Designing a nanobody against flagellar protein FliT

The site on FliT from Limnohabitans poses a problem of mixed chemistry. Its helices present greasy isoleucine, leucine and methionine side chains right beside charged ones, and a binder has to cover the first kind without stranding the second away from water or a partner.

The target sequence is: MPSQLIDYYRAIETTSSSMLESAKLGAWEAVIQSEGACAILISQLRHHSQNHALSIEDRHEKRRIMLQILRNDAQIRIMMDPWLEDLEKVMHGGNLVLN

The starting binder, a nanobody of 116 residues, is: QVQLVESGGGLVQPGGRLRLSCAASGFTSEPNAMQWYRQSPGTERELVAAIFIRFGLIDYGDSVKGRFTISRDNAKTTVYLEMNSLKPEDTATYYCSAIYRGTYYWGRGTQVTVSS

Computed backbone of the complex, before any changes:
Amino acid sequence: MPSQLIDYYRAIETTSSSMLESAKLGAWEAVIQSEGACAILISQLRHHSQNHALSIEDRHEKRRIMLQILRNDAQIRIMMDPWLEDLEKVMHGGNLVLN
Amino acid sequence: QVQLVESGGGLVQPGGRLRLSCAASGFTSEPNAMQWYRQSPGTERELVAAIFIRFGLIDYGDSVKGRFTISRDNAKTTVYLEMNSLKPEDTATYYCSAIYRGTYYWGRGTQVTVSS
């Protein structure tokens, strides 16, 4: 497989999109697995980036990819935040005792 | 309430260095991204640097790549912008920004002036 730096960004984008799809389905275990896969890809990207630079065209693609990853993450958080807010309401309204 | 407070701006000669800091508070969970923007009078704000927190991915504006570095401290409460080889064109108000739960938050800005 060619080890161009941009290919790592493309793989991270694909994994981020799968993470969003899993979040839409409420499959939070799959979301966690996808986050782990992203961490591996990012580690590989850091190692390869030490000796390589992106071309001008690839820098533009990188920026598009990073914006898409950010949009995916924002949507995932929006889906998680109502669940967290509902839990907070139950804890405050019900005066939950955690023993 | 989310608060972003920038510091470290000032007057510097061309070729000089500055380090900007952004102290963040009021987040109950990690933000999606932390960013630096800048704006000169009569222009639109432009992206200087961004760090996407979950993935640790970093991007820079084309005019600053290779000269500026974004980073975070170990406590993850402060974001820095190391600015090297400063040029008069870097003169601007620098704003810290965060994307938190899909909403943009902004600091009040810190002035950087590069002049002989």
């Amino acid at each position: 497989m060619p080890s161009q730096l941009i290919d790592y960004y493309r793989a991270i984008e694909t994994t981020s999109s799968s993470m969003l799809e899993s979040a839409k389905l409420g499959a939070w275990e799959a979301v966690i697995q996808s986050e782990g896969a992203c961490a591996i890809l990012i580690s590989q990207l850091r190692h390869h980036s030490q000796n390589h630079a992106l071309s001008i065209e690839d820098r533009h693609e990188k920026r598009r990819i990073m914006l898409q990853i950010l949009r995916n993450d924002a949507q995932i958080r929006i889906m998680m935040d109502p669940w967290l807010e509902d839990l907070e309401k139950v804890m405050h309204g019900g005066n939950l005792v955690l023993n | 309430q989310v608060q972003l407070v920038e510091s470290g701006g000032g007057l510097v000669q061309p070729g000089g260095r500055l380090r900007l800091s952004c102290a963040a508070s009021g987040f109950t969970s990690e933000p999606n991204a932390m960013q630096w923007y800048r704006q000169s009078p009569g222009t639109e704000r432009e992206l200087v640097a961004a760090i996407f927190i979950r993935f640790g991915l970093i991007d820079y504006g084309d005019s600053v790549k290779g000269r500026f570095t974004i980073s975070r401290d170990n406590a993850k409460t402060t974001v820095y912008l190391e600015m090297n080889s400063l040029k008069p064109e870097d003169t601007a108000t620098y704003y810290c920004s965060a994307i938190y739960r899909g909403t943009y938050y902004w600091g009040r800005g810190t002035q950087v002036t590069v002049s002989s």

Residues are numbered sequentially along each chain, with no antibody numbering scheme. All structures and binding changes here are computational predictions, not observations.

At the start, the binder's CDR2 loop makes much of the contact, with F52, F55 and L57 against the target's hydrophobic residues. Binder residues D59 and D62 pair with a basic patch formed by the target's K62 and R63. Each step is compared with the parent sequence, the best design up to that point. Substitutions always refer to the binder.

1. What happens to binding if we go with F55D, G56Q and R101S? It is predicted to get much weaker, and the variant has no reliable pose. In the parent sequence, F55 of CDR2 lies against the target's C38, I42 and I69, while G56 and CDR3's R101 only graze target R46 and D81. Putting a carboxylate on that greasy patch is a plausible cause, but the three substitutions cannot be separated.

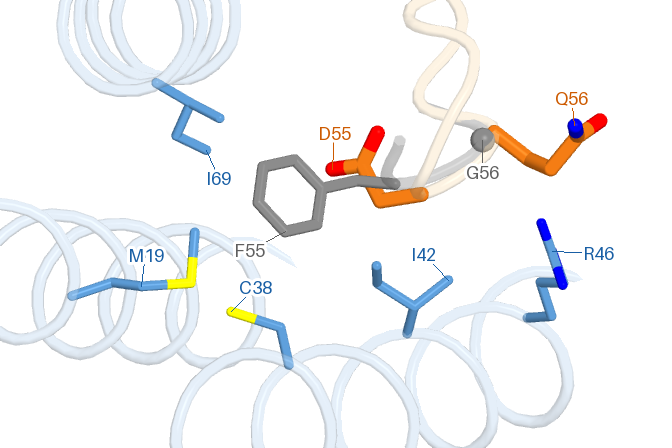
F55D and G56Q, laid onto the parent's pose near target M19, C38, I42, R46 and I69, with old side chains in gray, new ones in orange and target residues in blue. The close-ups each come from a single predicted structure, whose polar contacts are dashed; the description keeps to bonds found in a majority of the models.

2. If R54F went into the binder, would the complex be more or less stable? It is predicted to be about equally stable, so the parent sequence stays. In CDR2, R54 forms salt bridges with target E35 and D73 but sits close to the like-charged R77. Phenylalanine gives up the bridges and rests against D73 and R77, so the lost attraction and the relieved repulsion may roughly cancel.

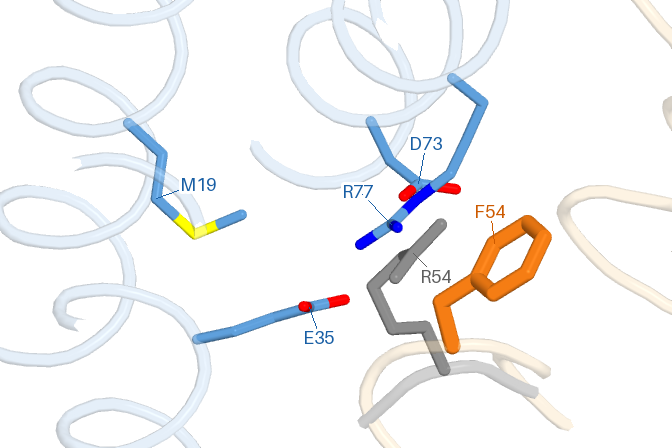
R54F beside target M19, E35, D73 and R77.

3. Can I order E30R, F52L and G102N without worrying about losing binding? Yes, binding is predicted to improve greatly, and this becomes the parent sequence. In CDR1, E30 hardly reaches target R77, whereas R30 makes a backbone hydrogen bond with it. In CDR2, L52 keeps the phenylalanine's contacts with target M66 and L70 and adds I69, while nearby L57 gains target Y9 and I12. Position 102 in CDR3 only brushes target A74 either way. Leucine may let the loop settle better, though no substitution can be credited alone.

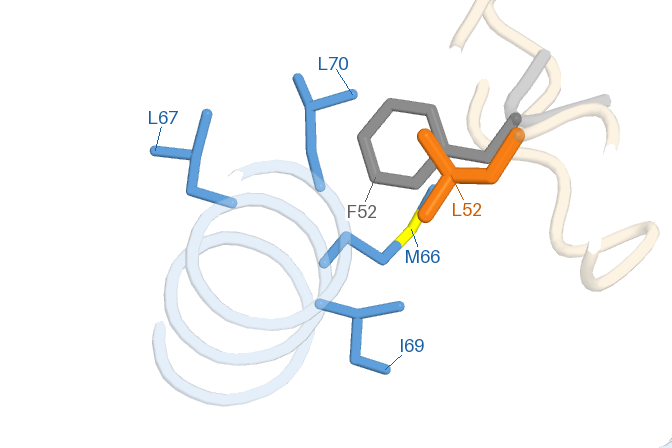
F52L among target M66, L67, I69 and L70.

4. What is the outlook for complex formation with I58T? It is predicted to be essentially unaffected, and the parent sequence stays. This CDR2 residue hydrogen-bonds to target K62 through the backbone, which threonine does as well as isoleucine.

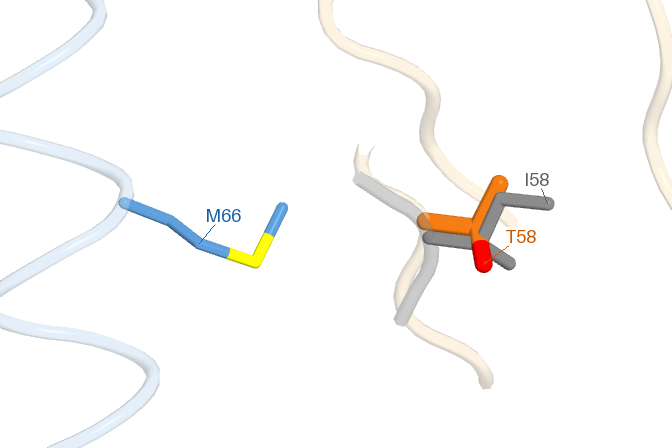
I58T near target M66.

5. What happens to binding with I58V instead? Nothing really; the prediction is roughly unchanged, and I58 is kept. The backbone hydrogen bond to target K62 survives again, suggesting that the side chain here matters little among these β-branched residues.

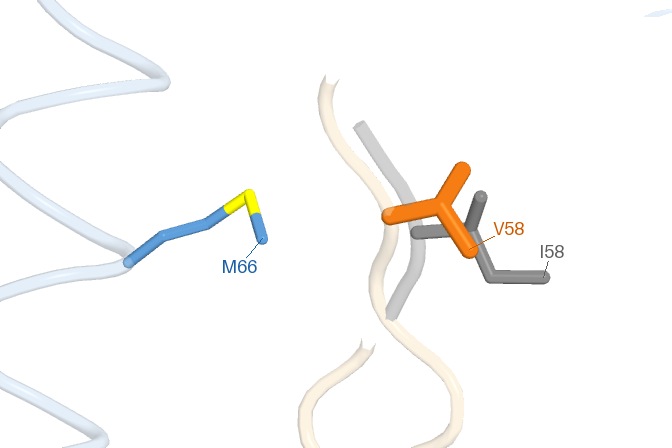
I58V near target M66.

6. If R30K, F55Y and T103D went in, would the complex be more or less stable? The model says more stable, and all three are carried forward. K30 keeps the backbone hydrogen bond to target R77, and position 103 in CDR3 has no lasting contact before or after. Y55 covers target C38, I42, I69 and D73 as phenylalanine does, though no longer S16, and framework Y60 regains a backbone hydrogen bond to target R63. Tyrosine may suit a greasy patch with a polar rim, but this step does not isolate it.

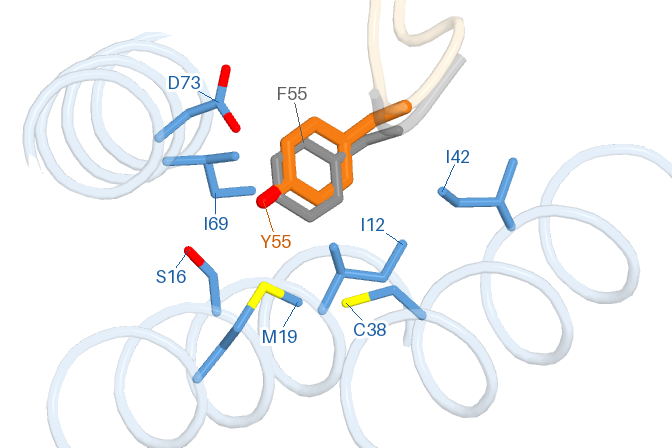
F55Y among target I12, S16, M19, C38, I42, I69 and D73.

7. Can I order L57N, Y100T and N102V without losing binding? No, predicted binding drops sharply and no dependable pose emerges, so the parent sequence stands. There, L57 leans on target M66, while CDR3's Y100 skims target R77 and D81, and N102 skims A74 and I78. A polar amide may be a poor replacement for leucine against methionine, although the CDR3 substitutions could also contribute.

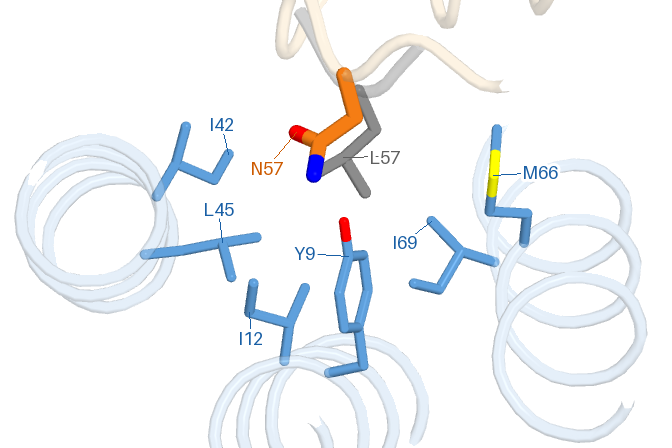
L57N among target Y9, I12, I42, L45, M66 and I69.

8. How does R54F affect complex formation in the current parent sequence? Formation is predicted to be favored, and F54 is carried forward. The salt bridges to target E35 and D73 go again, and a ring lying against R77 replaces the repulsion between arginines. The binder also loses K30's hydrogen bond to R77 and I99's contact with target L70. The contacts do not explain why the trade pays here but not in step 2; evidently the surrounding sequence matters.

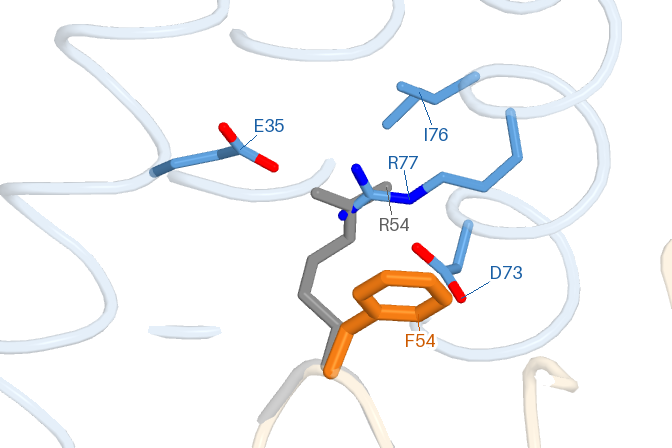
R54F beside target E35, D73, I76 and R77.

9. What happens to binding if we go with N32D, Y55S and G56E? It is expected to get much weaker, so none is kept. In CDR1, D32 trades asparagine's hydrogen bond to target D73 for a salt bridge with R77. E56 keeps glycine's backbone hydrogen bond to target R46 and adds a salt bridge there. Serine, however, scarcely reaches the patch that Y55 covers. The likeliest reading is that the new ion pairs cannot repay the lost packing.

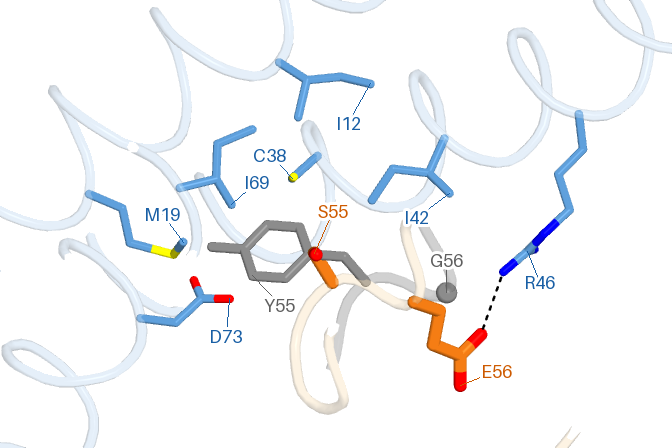
Y55S and G56E near target I12, M19, C38, I42, R46, I69 and D73.

10. If Y55F went in, would the complex be more or less stable? It is computed to be less stable, and tyrosine stays. Phenylalanine touches the same target residues, I12, C38, I42, I69 and D73, and adds S16, so the contacts do not explain the drop. The hydroxyl appears to help, perhaps by suiting the polar rim, though no specific hydrogen bond is identified.

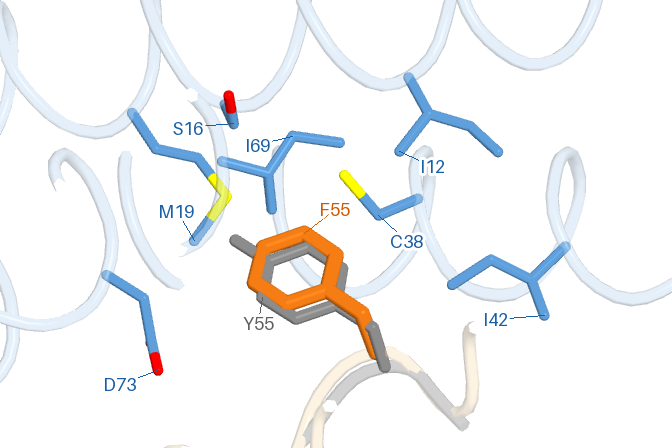
Y55F among target I12, S16, M19, C38, I42, I69 and D73.

11. Can I order Y55K without worrying about binding? No, predicted binding drops, and the parent sequence is retained. Lysine's long chain still lies along target C38, I42 and I69, and its amine pairs with D73. But the contact with target I12 disappears, as does binder N32's hydrogen bond to D73. A flexible chain seems an incomplete substitute for a broad ring, even with a salt bridge.

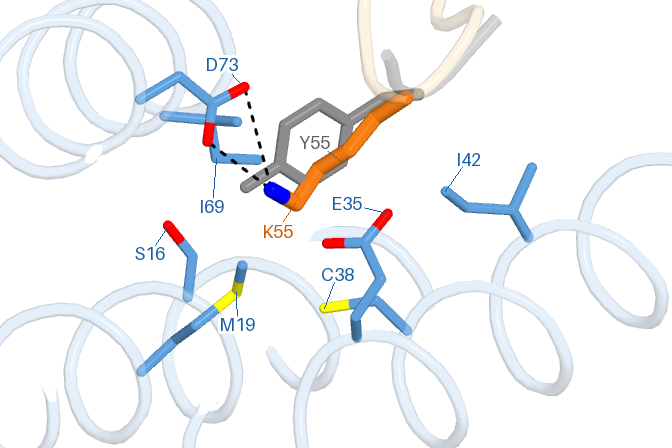
Y55K among target S16, M19, E35, C38, I42, I69 and D73.

12. What does L57M do to complex formation? It is predicted to leave it about the same, so leucine stays. Methionine keeps the contacts with target I12 and M66 and extends to Y9 and I69. Either hydrophobic side chain seems adequate, and a wider reach brings no clear gain.

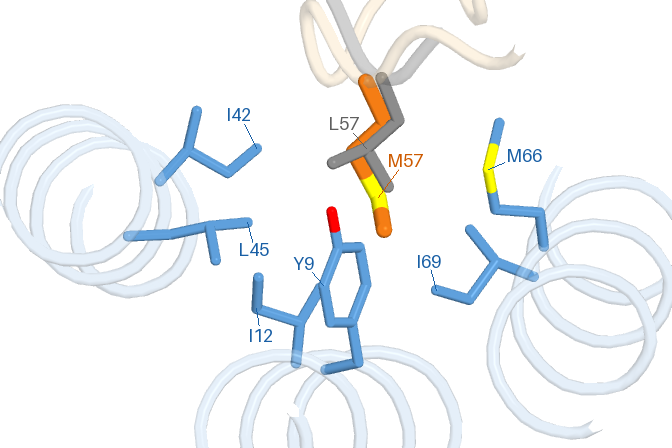
L57M among target Y9, I12, I42, L45, M66 and I69.

13. What happens to binding with Y55T? It is predicted to get much weaker, and the substitution is dropped. Of the target patch under tyrosine, threonine holds only I42, and binder N32 loses its hydrogen bond to D73. This substitution alone is enough for a large loss, probably because the short side chain leaves the patch uncovered.

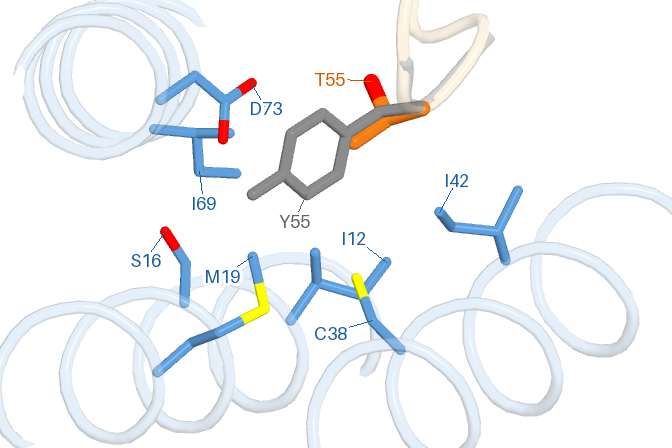
Y55T among target I12, S16, M19, C38, I42, I69 and D73.

14. If D59N went in, would the complex be more or less stable? It is modelled as about equally stable, and D59 remains. Asparagine gives up this CDR2 position's salt bridges to target K62 and R63 but still sits against K62 and M66. The fit may matter more than the charge, perhaps because water competes for these ion pairs.

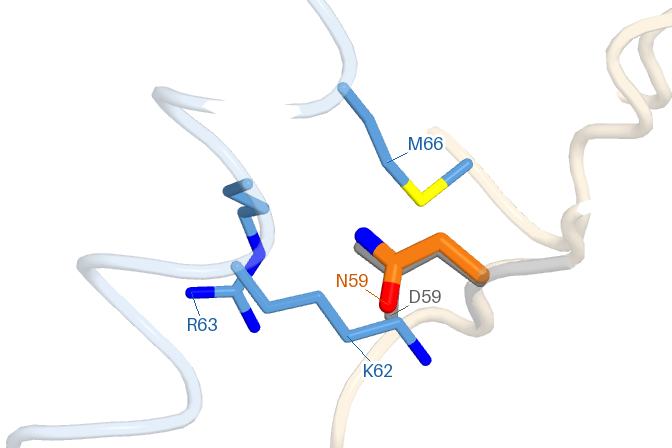
D59N beside target K62, R63 and M66.

15. Can I order F54Y without losing binding? Yes, predicted binding holds steady, though without a gain the parent sequence keeps F54. Both rings lie against target R77, as aromatic faces often do with arginine, and the hydroxyl adds no new contact.

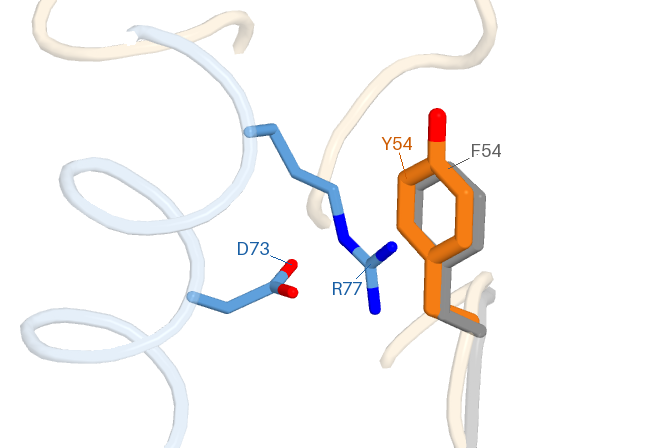
F54Y beside target D73 and R77.

16. How does complex formation fare with N32K, Y55L and G56D? It is predicted to be strongly disfavored, with no trustworthy pose, and the parent sequence stays. These substitutions replace the asparagine bonded to target D73, the ring over the greasy patch and the glycine next to target R46. Losing the ring fits the earlier steps, but leucine's own effect is not isolated.

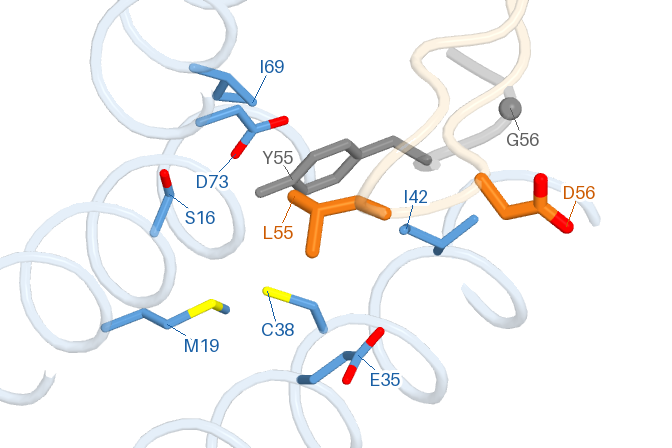
Y55L and G56D near target S16, M19, E35, C38, I42, I69 and D73.

The best design overall is the one from step 8, carrying E30K, F52L, R54F, F55Y, G102N and T103D relative to the start. It is predicted to bind far better than the starting nanobody, and its interface is modelled with confidence.

Its sequence is: QVQLVESGGGLVQPGGRLRLSCAASGFTSKPNAMQWYRQSPGTERELVAAILIFYGLIDYGDSVKGRFTISRDNAKTTVYLEMNSLKPEDTATYYCSAIYRNDYYWGRGTQVTVSS

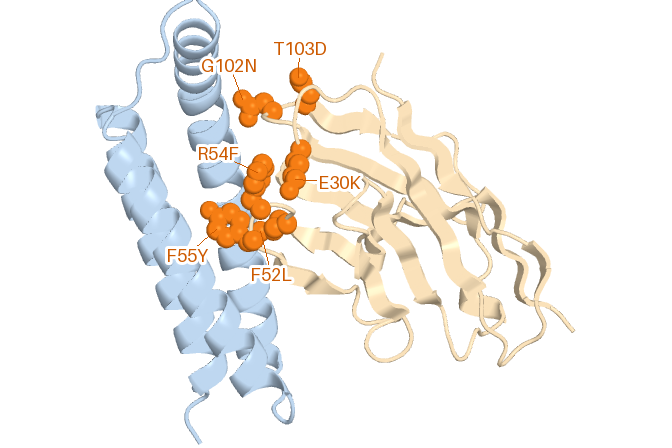
The whole final complex, with the target in pale blue, the binder in pale orange and side chains that differ from the start as orange spheres.

What does this target want from a binder? The predictions favor an interface carried by CDR2, above all by a large aromatic residue at binder position 55 covering target I12, C38, I42 and I69 beside D73. Tyrosine does best there, phenylalanine and lysine fall short, and threonine is far worse. Hydrophobic neighbors complete the surface: leucine at 52 against target M66, I69 and L70, and leucine or methionine at 57 against I12 and M66. In the final background, position 54 favors phenylalanine or tyrosine against target R77.

Around this core, the binder's N32 hydrogen-bonds to target D73, its positions 56, 58 and 60 make backbone hydrogen bonds to R46, K62 and R63, and its D62 and R101 pair with R63 and D81. Position 58 tolerates threonine or valine, and 59 tolerates losing its charge. The predictions argue against small polar residues at 55 and against giving up packing to gain salt bridges. Replacing G56 or N32, or making 57 polar, calls for caution, although those substitutions appear only alongside others.